Client: The target is a bacterial YciI-related domain-containing protein.

Target sequence: MKYLCQVWFDGAMLEAMTQEEKAELDANSLNYDKDLVDSGHMIVAQALQPPKSAVTVRVRSGELSVTDGPFAETKEALGGFILIKAKDLNEAIRVAAGIPLAKLGAIEVRPVHEFGAK

Starting nanobody: QVQLQESGGGLVQAGGSLRLSCTVSGRTFYNYDIGWFRQAAGKGREFVAAMGTFFGTTYHTDSVKGRFTISKDSAKNTMYLQMNSLKPEDTAVYYCAHVFIASPKIGESDVDNWGQGTQVTVSS

The two are predicted to dock like this:
């Protein structure tokens, strides 16, 4: 069964980190991605550019609206995602708990709607 | 699989500058770091510089710190190595590499895929 792990982080916390701390977090995050590939949990993982690179698109009564920035401007921002295979939600939670940013931010685990077996 | 292609190597006098480019193509389903290694004649490949995937954190080996700068242009899928104040001991084949950073000490065993290499020759 597939689960989307959404990785949220606090930008101010990251700005306060030293270069060495950021480098360690980068290394630990890539190492964990590799572990997930080796264990067969990984489907796709992508880090996202900062929220300032986002645009928000709406269409209301046929009218297009494009606004700079992310949909929600909160202290925590979406930093990336990991799509995984896991047997159940309990396994998906174990996988998510290992994501290094789980200690500094939050991982939202959402089951994927699936039509037909995969 | 990701494909790496280096360019920008050549012959330069000591004290001069060169900019190497690494163009990245192919499918990427997973996150990777991009780094530079070099191999002098008769030696193994040594780490030069890398940029982290998530925060753009840079590493440089001590011998190039302050002289070499790694940067990225995501719109062009290109990584650059700006090499200033070049010395004869910088003479080597320079490789672009996909790396997993498992520790602060990056070696050849941490490389998933290599480019073909580009020669840099620094004359005295």
């Amino acid at each position: 069964m597939k689960y989307l792990c959404q990785v949220w982080f606090d930008g101010a916390m990251l700005e306060a980190m030293t270069q060495e701390e950021k480098a360690e977090l980068d290394a630990n995050s890539l190492n964990y991605d590799k572990d997930l590939v080796d264990s067969g949990h990984m489907i796709v993982a992508q880090a996202l550019q900062p929220p300032k690179s986002a645009v928000t698109v709406r269409v209301r009564s046929g009218e297009l609206s494009v606004t700079d920035g992310p949909f929600a401007e909160t202290k925590e921002a979406l930093g990336g995602f990991i799509l995984i295979k896991a047997k159940d939600l309990n396994e998906a939670i174990r996988v998510a708990a290992g994501i290094p940013l789980a200690k500094l931010g939050a991982i939202e685990v959402r089951p994927v709607h699936e039509f037909g077996a995969k | 699989q990701v494909q790496l292609q280096e360019s920008g190597g050549g012959l330069v006098q000591a004290g001069g500058s060169l900019r190497l480019s690494c163009t990245v193509s192919g499918r990427t389903f997973y996150n990777y770091d991009i780094g530079w290694f070099r191999q002098a004649a008769g030696k193994g490949r040594e780490f030069v510089a890398a940029m982290g995937t998530f925060f753009g954190t840079t590493y440089h080996t001590d011998s190039v710190k302050g002289r070499f700068t790694i940067s990225k242009d995501s719109a062009k899928n290109t990584m650059y190595l700006q090499m200033n104040s070049l010395k004869p001991e910088d003479t080597a084949v320079y490789y672009c590499a996909h790396v997993f950073i498992a520790s602060p000490k990056i070696g050849e065993s941490d490389v998933d895929n290599w480019g073909q290499g580009t020669q840099v020759t620094v004359s005295s």

Consultant: All structures and effects on binding discussed here are computed predictions, not measurements.

Client: Numbering sequentially along each chain, the first round makes the binder replacements T57->F, P104->A and G107->K. What happens?

Consultant: Predicted binding is stronger, so this becomes the template, the design that further replacements build on. In CDR2, T57 rests against target A23, whereas F57 reaches target L14, K22 and D26. The ring probably buries nonpolar surface that threonine cannot cover. In CDR3, A104 only grazes the target and K107 makes no lasting contact, though the three effects cannot be separated.

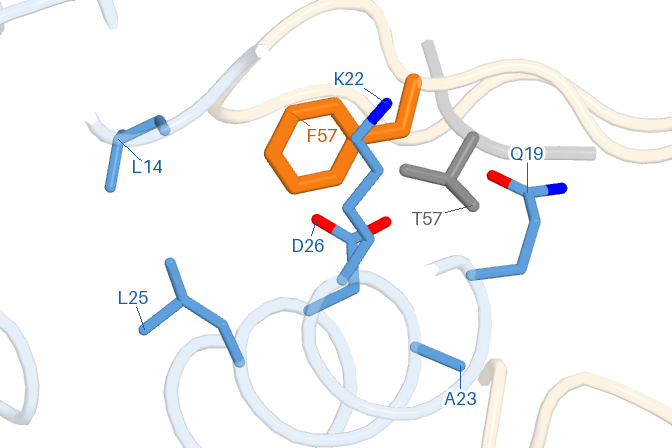
T57->F near target L14, K22, A23 and D26, with the old side chain gray, the new one orange and target residues blue. Throughout, dashed lines are the polar contacts of just the one model drawn; the description keeps to bonds found in a majority of the models.

Client: What about F29->K in CDR1 and F55->W in CDR2?

Consultant: The pair is predicted to improve binding greatly, and both enter the template. Binder position 29 trades a backbone hydrogen bond with target A45 for packing against V37 and a salt bridge to D38. Binder Y30 also gains a hydrogen bond to that aspartate. W55 keeps target F9, L25 and L101, exchanges L14 for A47, and hydrogen-bonds to S29. Either replacement could account for the gain.

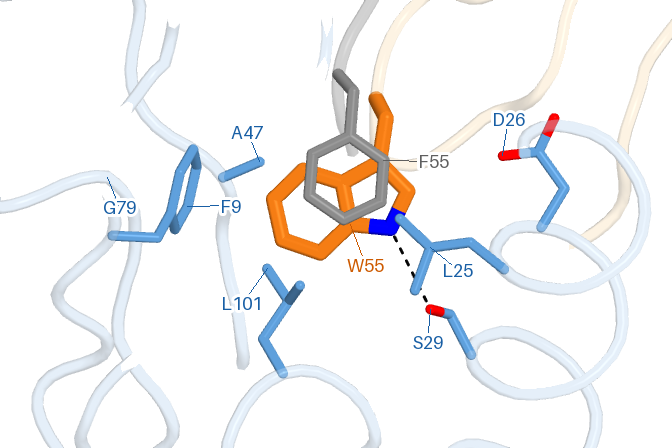
F55->W among target F9, L25, S29, A47 and L101.

Client: How do G52->S and F57->Y fare, both in CDR2?

Consultant: This variant is predicted to bind far worse, so the template stays. There, binder G52 brushes target D26, and F57 lies against target L14, K22 and L25. The variant has no reliable placement from which to read new contacts. Serine may crowd the loop, or tyrosine's hydroxyl may sit poorly beside the leucines.

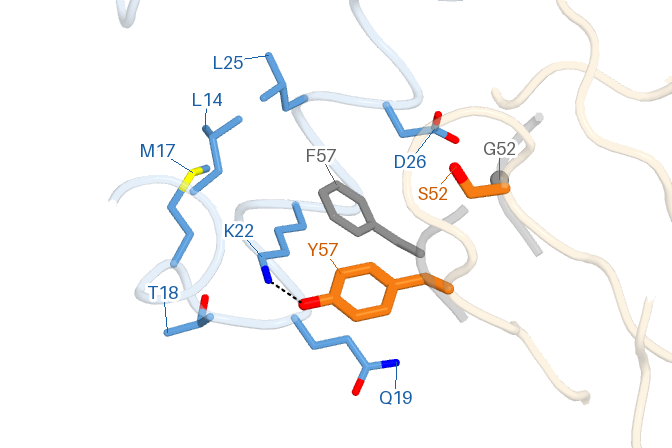
F57->Y and G52->S near target L14, K22, L25 and D26.

Client: And Y32->T in CDR1 with S103->R in CDR3?

Consultant: Predicted binding is essentially unchanged, and neither is kept. Before and after, binder position 32 only skims target L30, and position 103 skims target E20 and A23. Arginine could in principle pair with that glutamate, but no salt bridge appears. Both positions seem peripheral.

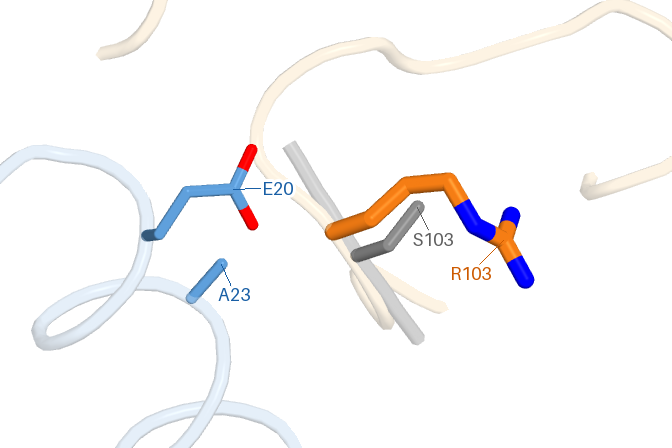
S103->R beside target E20 and A23.

Client: What comes of W55->F with S109->F?

Consultant: Predicted binding is much weaker, and the template stands. Phenylalanine cannot make the hydrogen bond from tryptophan's side chain to target S29, while binder S109, in CDR3, has no stable contact to lose. With the variant's position uncertain, the contacts do not tell us which replacement is responsible.

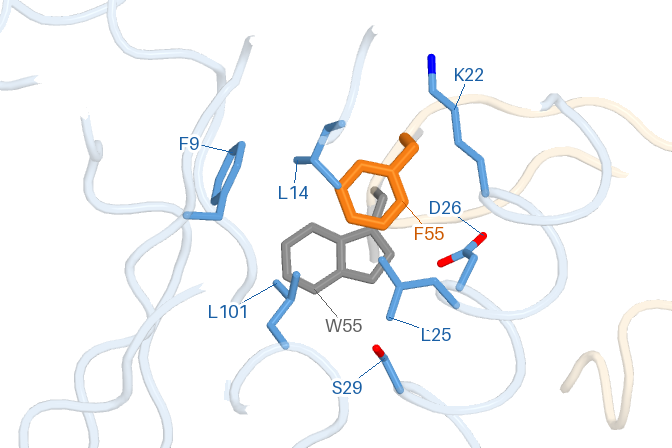
W55->F amid target F9, L25, S29 and L101.

Client: The next round combines F57->T and I101->V. What is the result?

Consultant: Together they are predicted to impair binding severely, and both are dropped. Threonine removes the ring that covers target L14, K22 and L25, and valine shortens the CDR3 side chain resting on target A23. Lost nonpolar packing is a plausible cause, but no dependable model of the complex is available to show it.

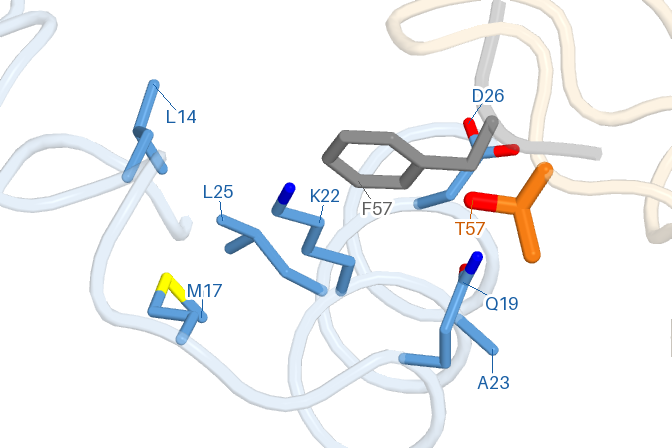
F57->T near target L14, K22, A23 and L25.

Client: Suppose CDR3 takes F100->N, I101->T and S103->N.

Consultant: That design is predicted to bind much worse and is set aside. Binder F100 spreads over target A27, L30 and N31, whereas N100 meets target K34 instead. T101 loses the packing against target A23, and N103 stays marginal. The nanobody shifts, and its K29 leaves target V37 and D38. These small polar side chains probably cover the helix's alanines and leucine poorly.

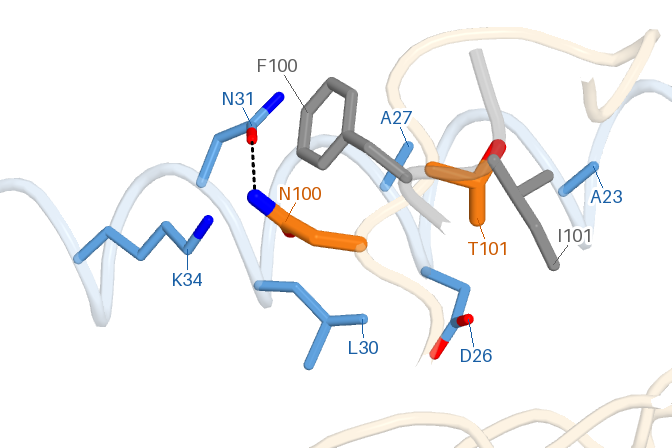
F100->N and I101->T along target A23, A27, L30, N31 and K34.

Client: What do F54->K and I101->F do?

Consultant: They make predicted binding far weaker, so neither is carried forward. In the template, F54 of CDR2 lies against target S29, L30 and D33. Lysine might seem a partner for that aspartate, but it gives up the ring's flat surface. A ring at binder position 101 might also be too bulky beside target A23. Both ideas are tentative, since the variant cannot be placed reliably.

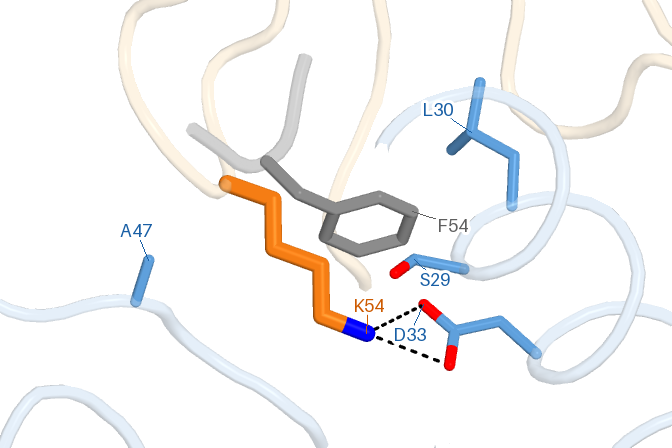
F54->K beside target S29, L30, D33 and A47.

Client: How about F54->M, F57->Q and F100->M?

Consultant: The trio is predicted to impair binding heavily, leaving the template as it is. The three rings together cover target L14, L25, L30 and their neighbors, and without them no convincing arrangement emerges. Methionine is nonpolar but flexible, and glutamine is polar, so the surface may prefer rigid rings at one or more of these sites.

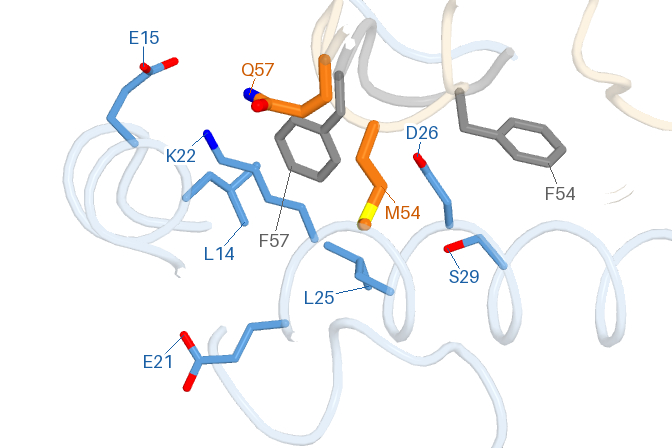
F54->M and F57->Q, with the variant laid onto the template's pose, near target L14, K22, L25 and S29.

Client: What follows from K29->Y and F57->L?

Consultant: Predicted binding is much weaker, and the pair is discarded. Y29 loses the salt bridge to target D38 and returns to the backbone hydrogen bond with target A45. L57 touches target K22 and D26 but no longer L14 or L25. As the nanobody shifts, its Y30 leaves target K34 and D38, and its own D33 approaches target D26, where like charges may repel.

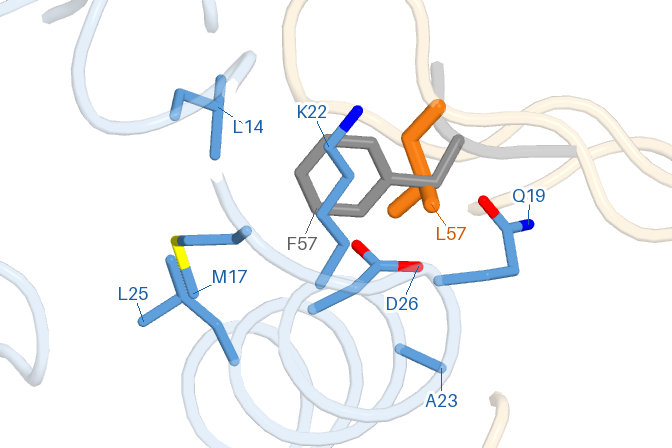
F57->L among target L14, K22, L25 and D26.

Client: And a round with Y32->N, F54->L and I101->V?

Consultant: The variant is predicted to bind far worse and is not adopted. V101 still meets target A23, and N32 remains at the fringe. L54 keeps target S29 and L30 but loses target D33, which also loses its hydrogen bond from binder N31. Binder T58 gives up its backbone hydrogen bond to target Q19, and binder D33 again nears target D26. Leucine may fill the ring's space poorly, though its effect is not isolated.

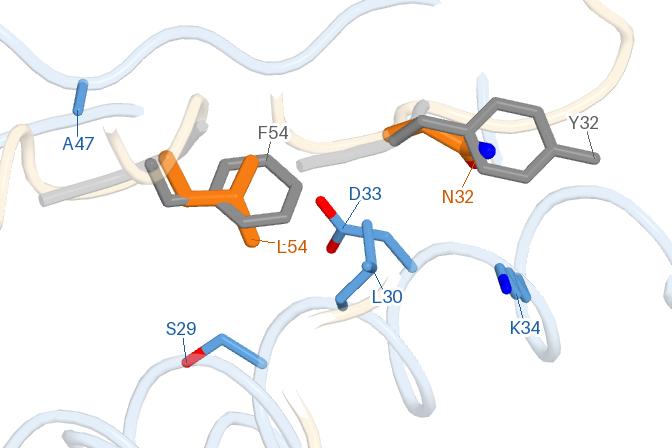
F54->L and Y32->N near target S29, L30, D33 and K34.

Client: Where do Y30->R, F54->M and S103->R lead?

Consultant: Predicted binding is far weaker, so the template holds. R30 forms a salt bridge with target D38 but sits near the positive target K34, and binder K29 loses its own bridge to D38. M54, like leucine, misses target D33, and the hydrogen bond from binder N31 again disappears. R103 remains peripheral. The new charge pair apparently cannot offset the losses around it.

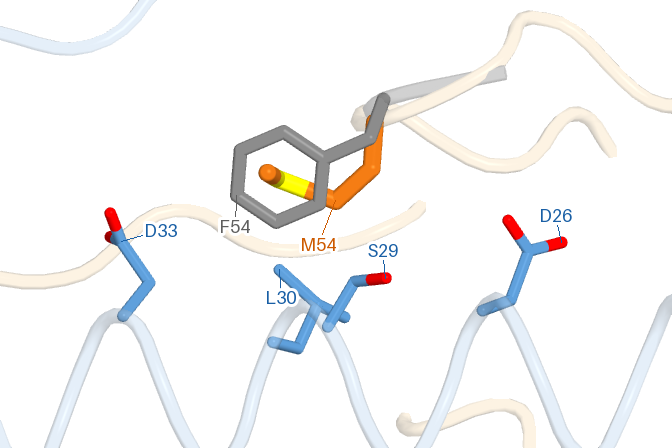
F54->M beside target S29, L30 and D33.

Client: What is the effect of W55->F, F57->T and I101->L?

Consultant: These are predicted to impair binding greatly, and none is kept. T57 falls back onto target A23, F55 moves toward target L14 and K22, which F57 covers in the template, and binder L101 only brushes target L30 and N31. The nanobody shifts, again separating its K29 from target V37 and D38. One ring probably cannot do the work of two on this patch, though the change in CDR3 may also contribute.

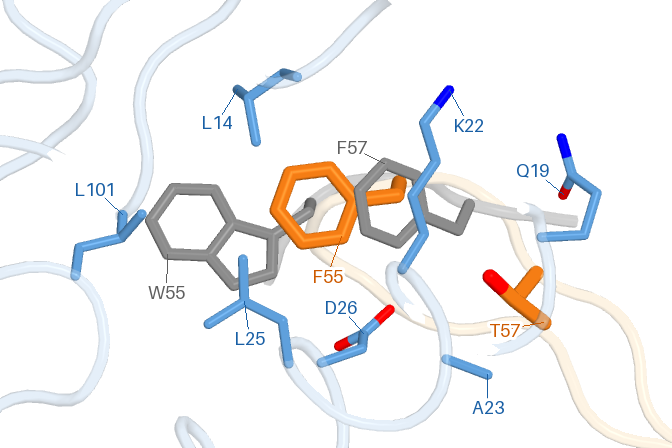
W55->F and F57->T near target L14, K22, A23, L25 and D26.

Client: What happens with Y30->F and W55->F?

Consultant: The design is predicted to bind about as well as the template, which is retained. F30 still lies against target K34, V37 and D38 without tyrosine's hydrogen bond. F55 keeps target L25 and L101 and adds L14, while losing F9, A47 and the hydrogen bond to S29. Neither hydrogen bond looks essential, although opposing effects could cancel.

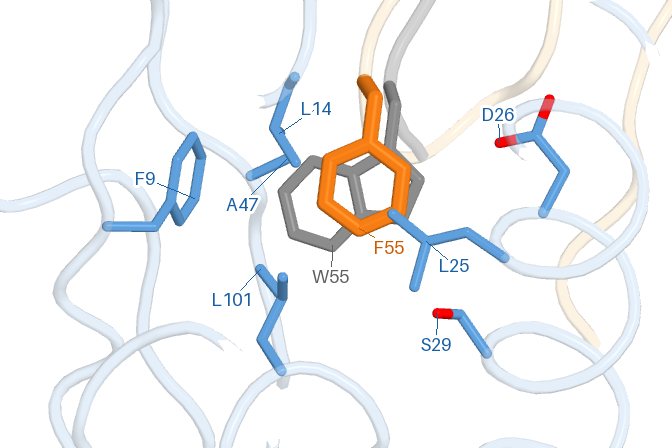
W55->F among target F9, L14, L25, S29 and L101.

Client: And W55->F together with I106->L?

Consultant: Predicted binding is stronger, and both replacements join the template. F55 nestles against target L25, S29 and L101 without tryptophan's hydrogen bond, and binder Y59 gains packing against target K22. Binder position 106, in CDR3, has no lasting contact with either side chain, so the contacts do not clearly explain the gain. Phenylalanine seems to fit at 55, which suggests that the earlier loss involves S109->F.

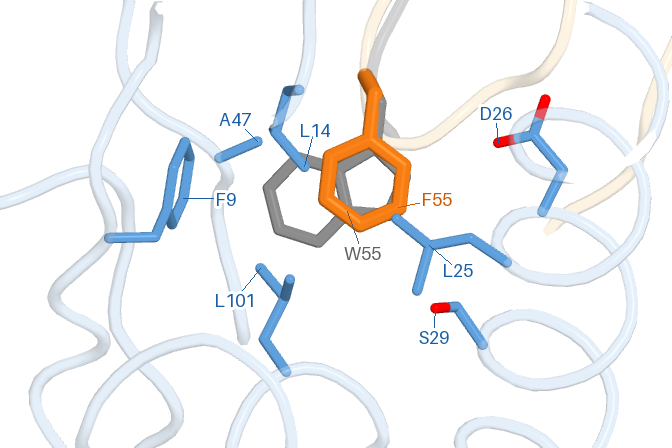
W55->F beside target L25, S29, A47 and L101.

Client: Which design is best overall?

Consultant: This latest template, which is predicted to bind far better than the start. It carries F29->K, T57->F, P104->A, I106->L and G107->K, with position 55 back at its original phenylalanine.

Final sequence: QVQLQESGGGLVQAGGSLRLSCTVSGRTKYNYDIGWFRQAAGKGREFVAAMGTFFGFTYHTDSVKGRFTISKDSAKNTMYLQMNSLKPEDTAVYYCAHVFIASAKLKESDVDNWGQGTQVTVSS

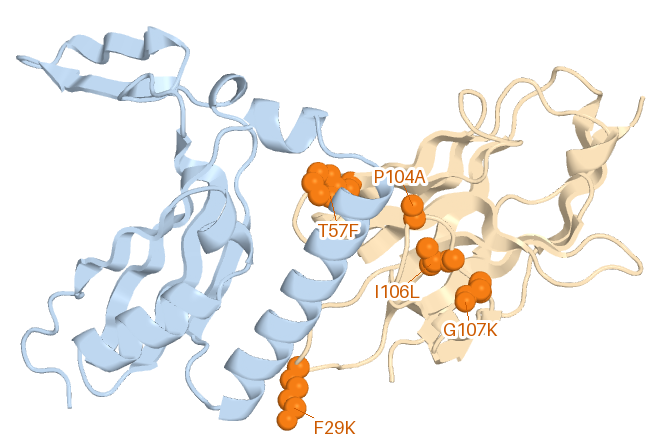
The final complex, with the target pale blue, the binder pale orange and the side chains that differ from the start as orange spheres.

Client: What does this target want from a binder?

Consultant: The predictions favor aromatic rings along its helical face: binder F57 on target L14, K22 and L25, binder F54 on target S29, L30 and D33, and binder F100 on target A27, L30 and N31. Binder position 55 accepts phenylalanine or tryptophan beside target L25 and L101, and position 30 accepts tyrosine or phenylalanine beside target V37.

Lysine appears favored at binder position 29, though in the final model it keeps only its packing on target V37, without the salt bridge. Binder I101 covers target A23, while hydrogen bonds from binder N31 and Y59 and the backbones of T58 and A104 surround the nonpolar contacts.

The predictions disfavor designs with smaller, flexible or polar replacements for the binder's rings at 54, 57 and 100, a positive charge at 30 next to target K34, or added bulk at 52, 101 or 109. Each caution is an inference from replacements made in combination.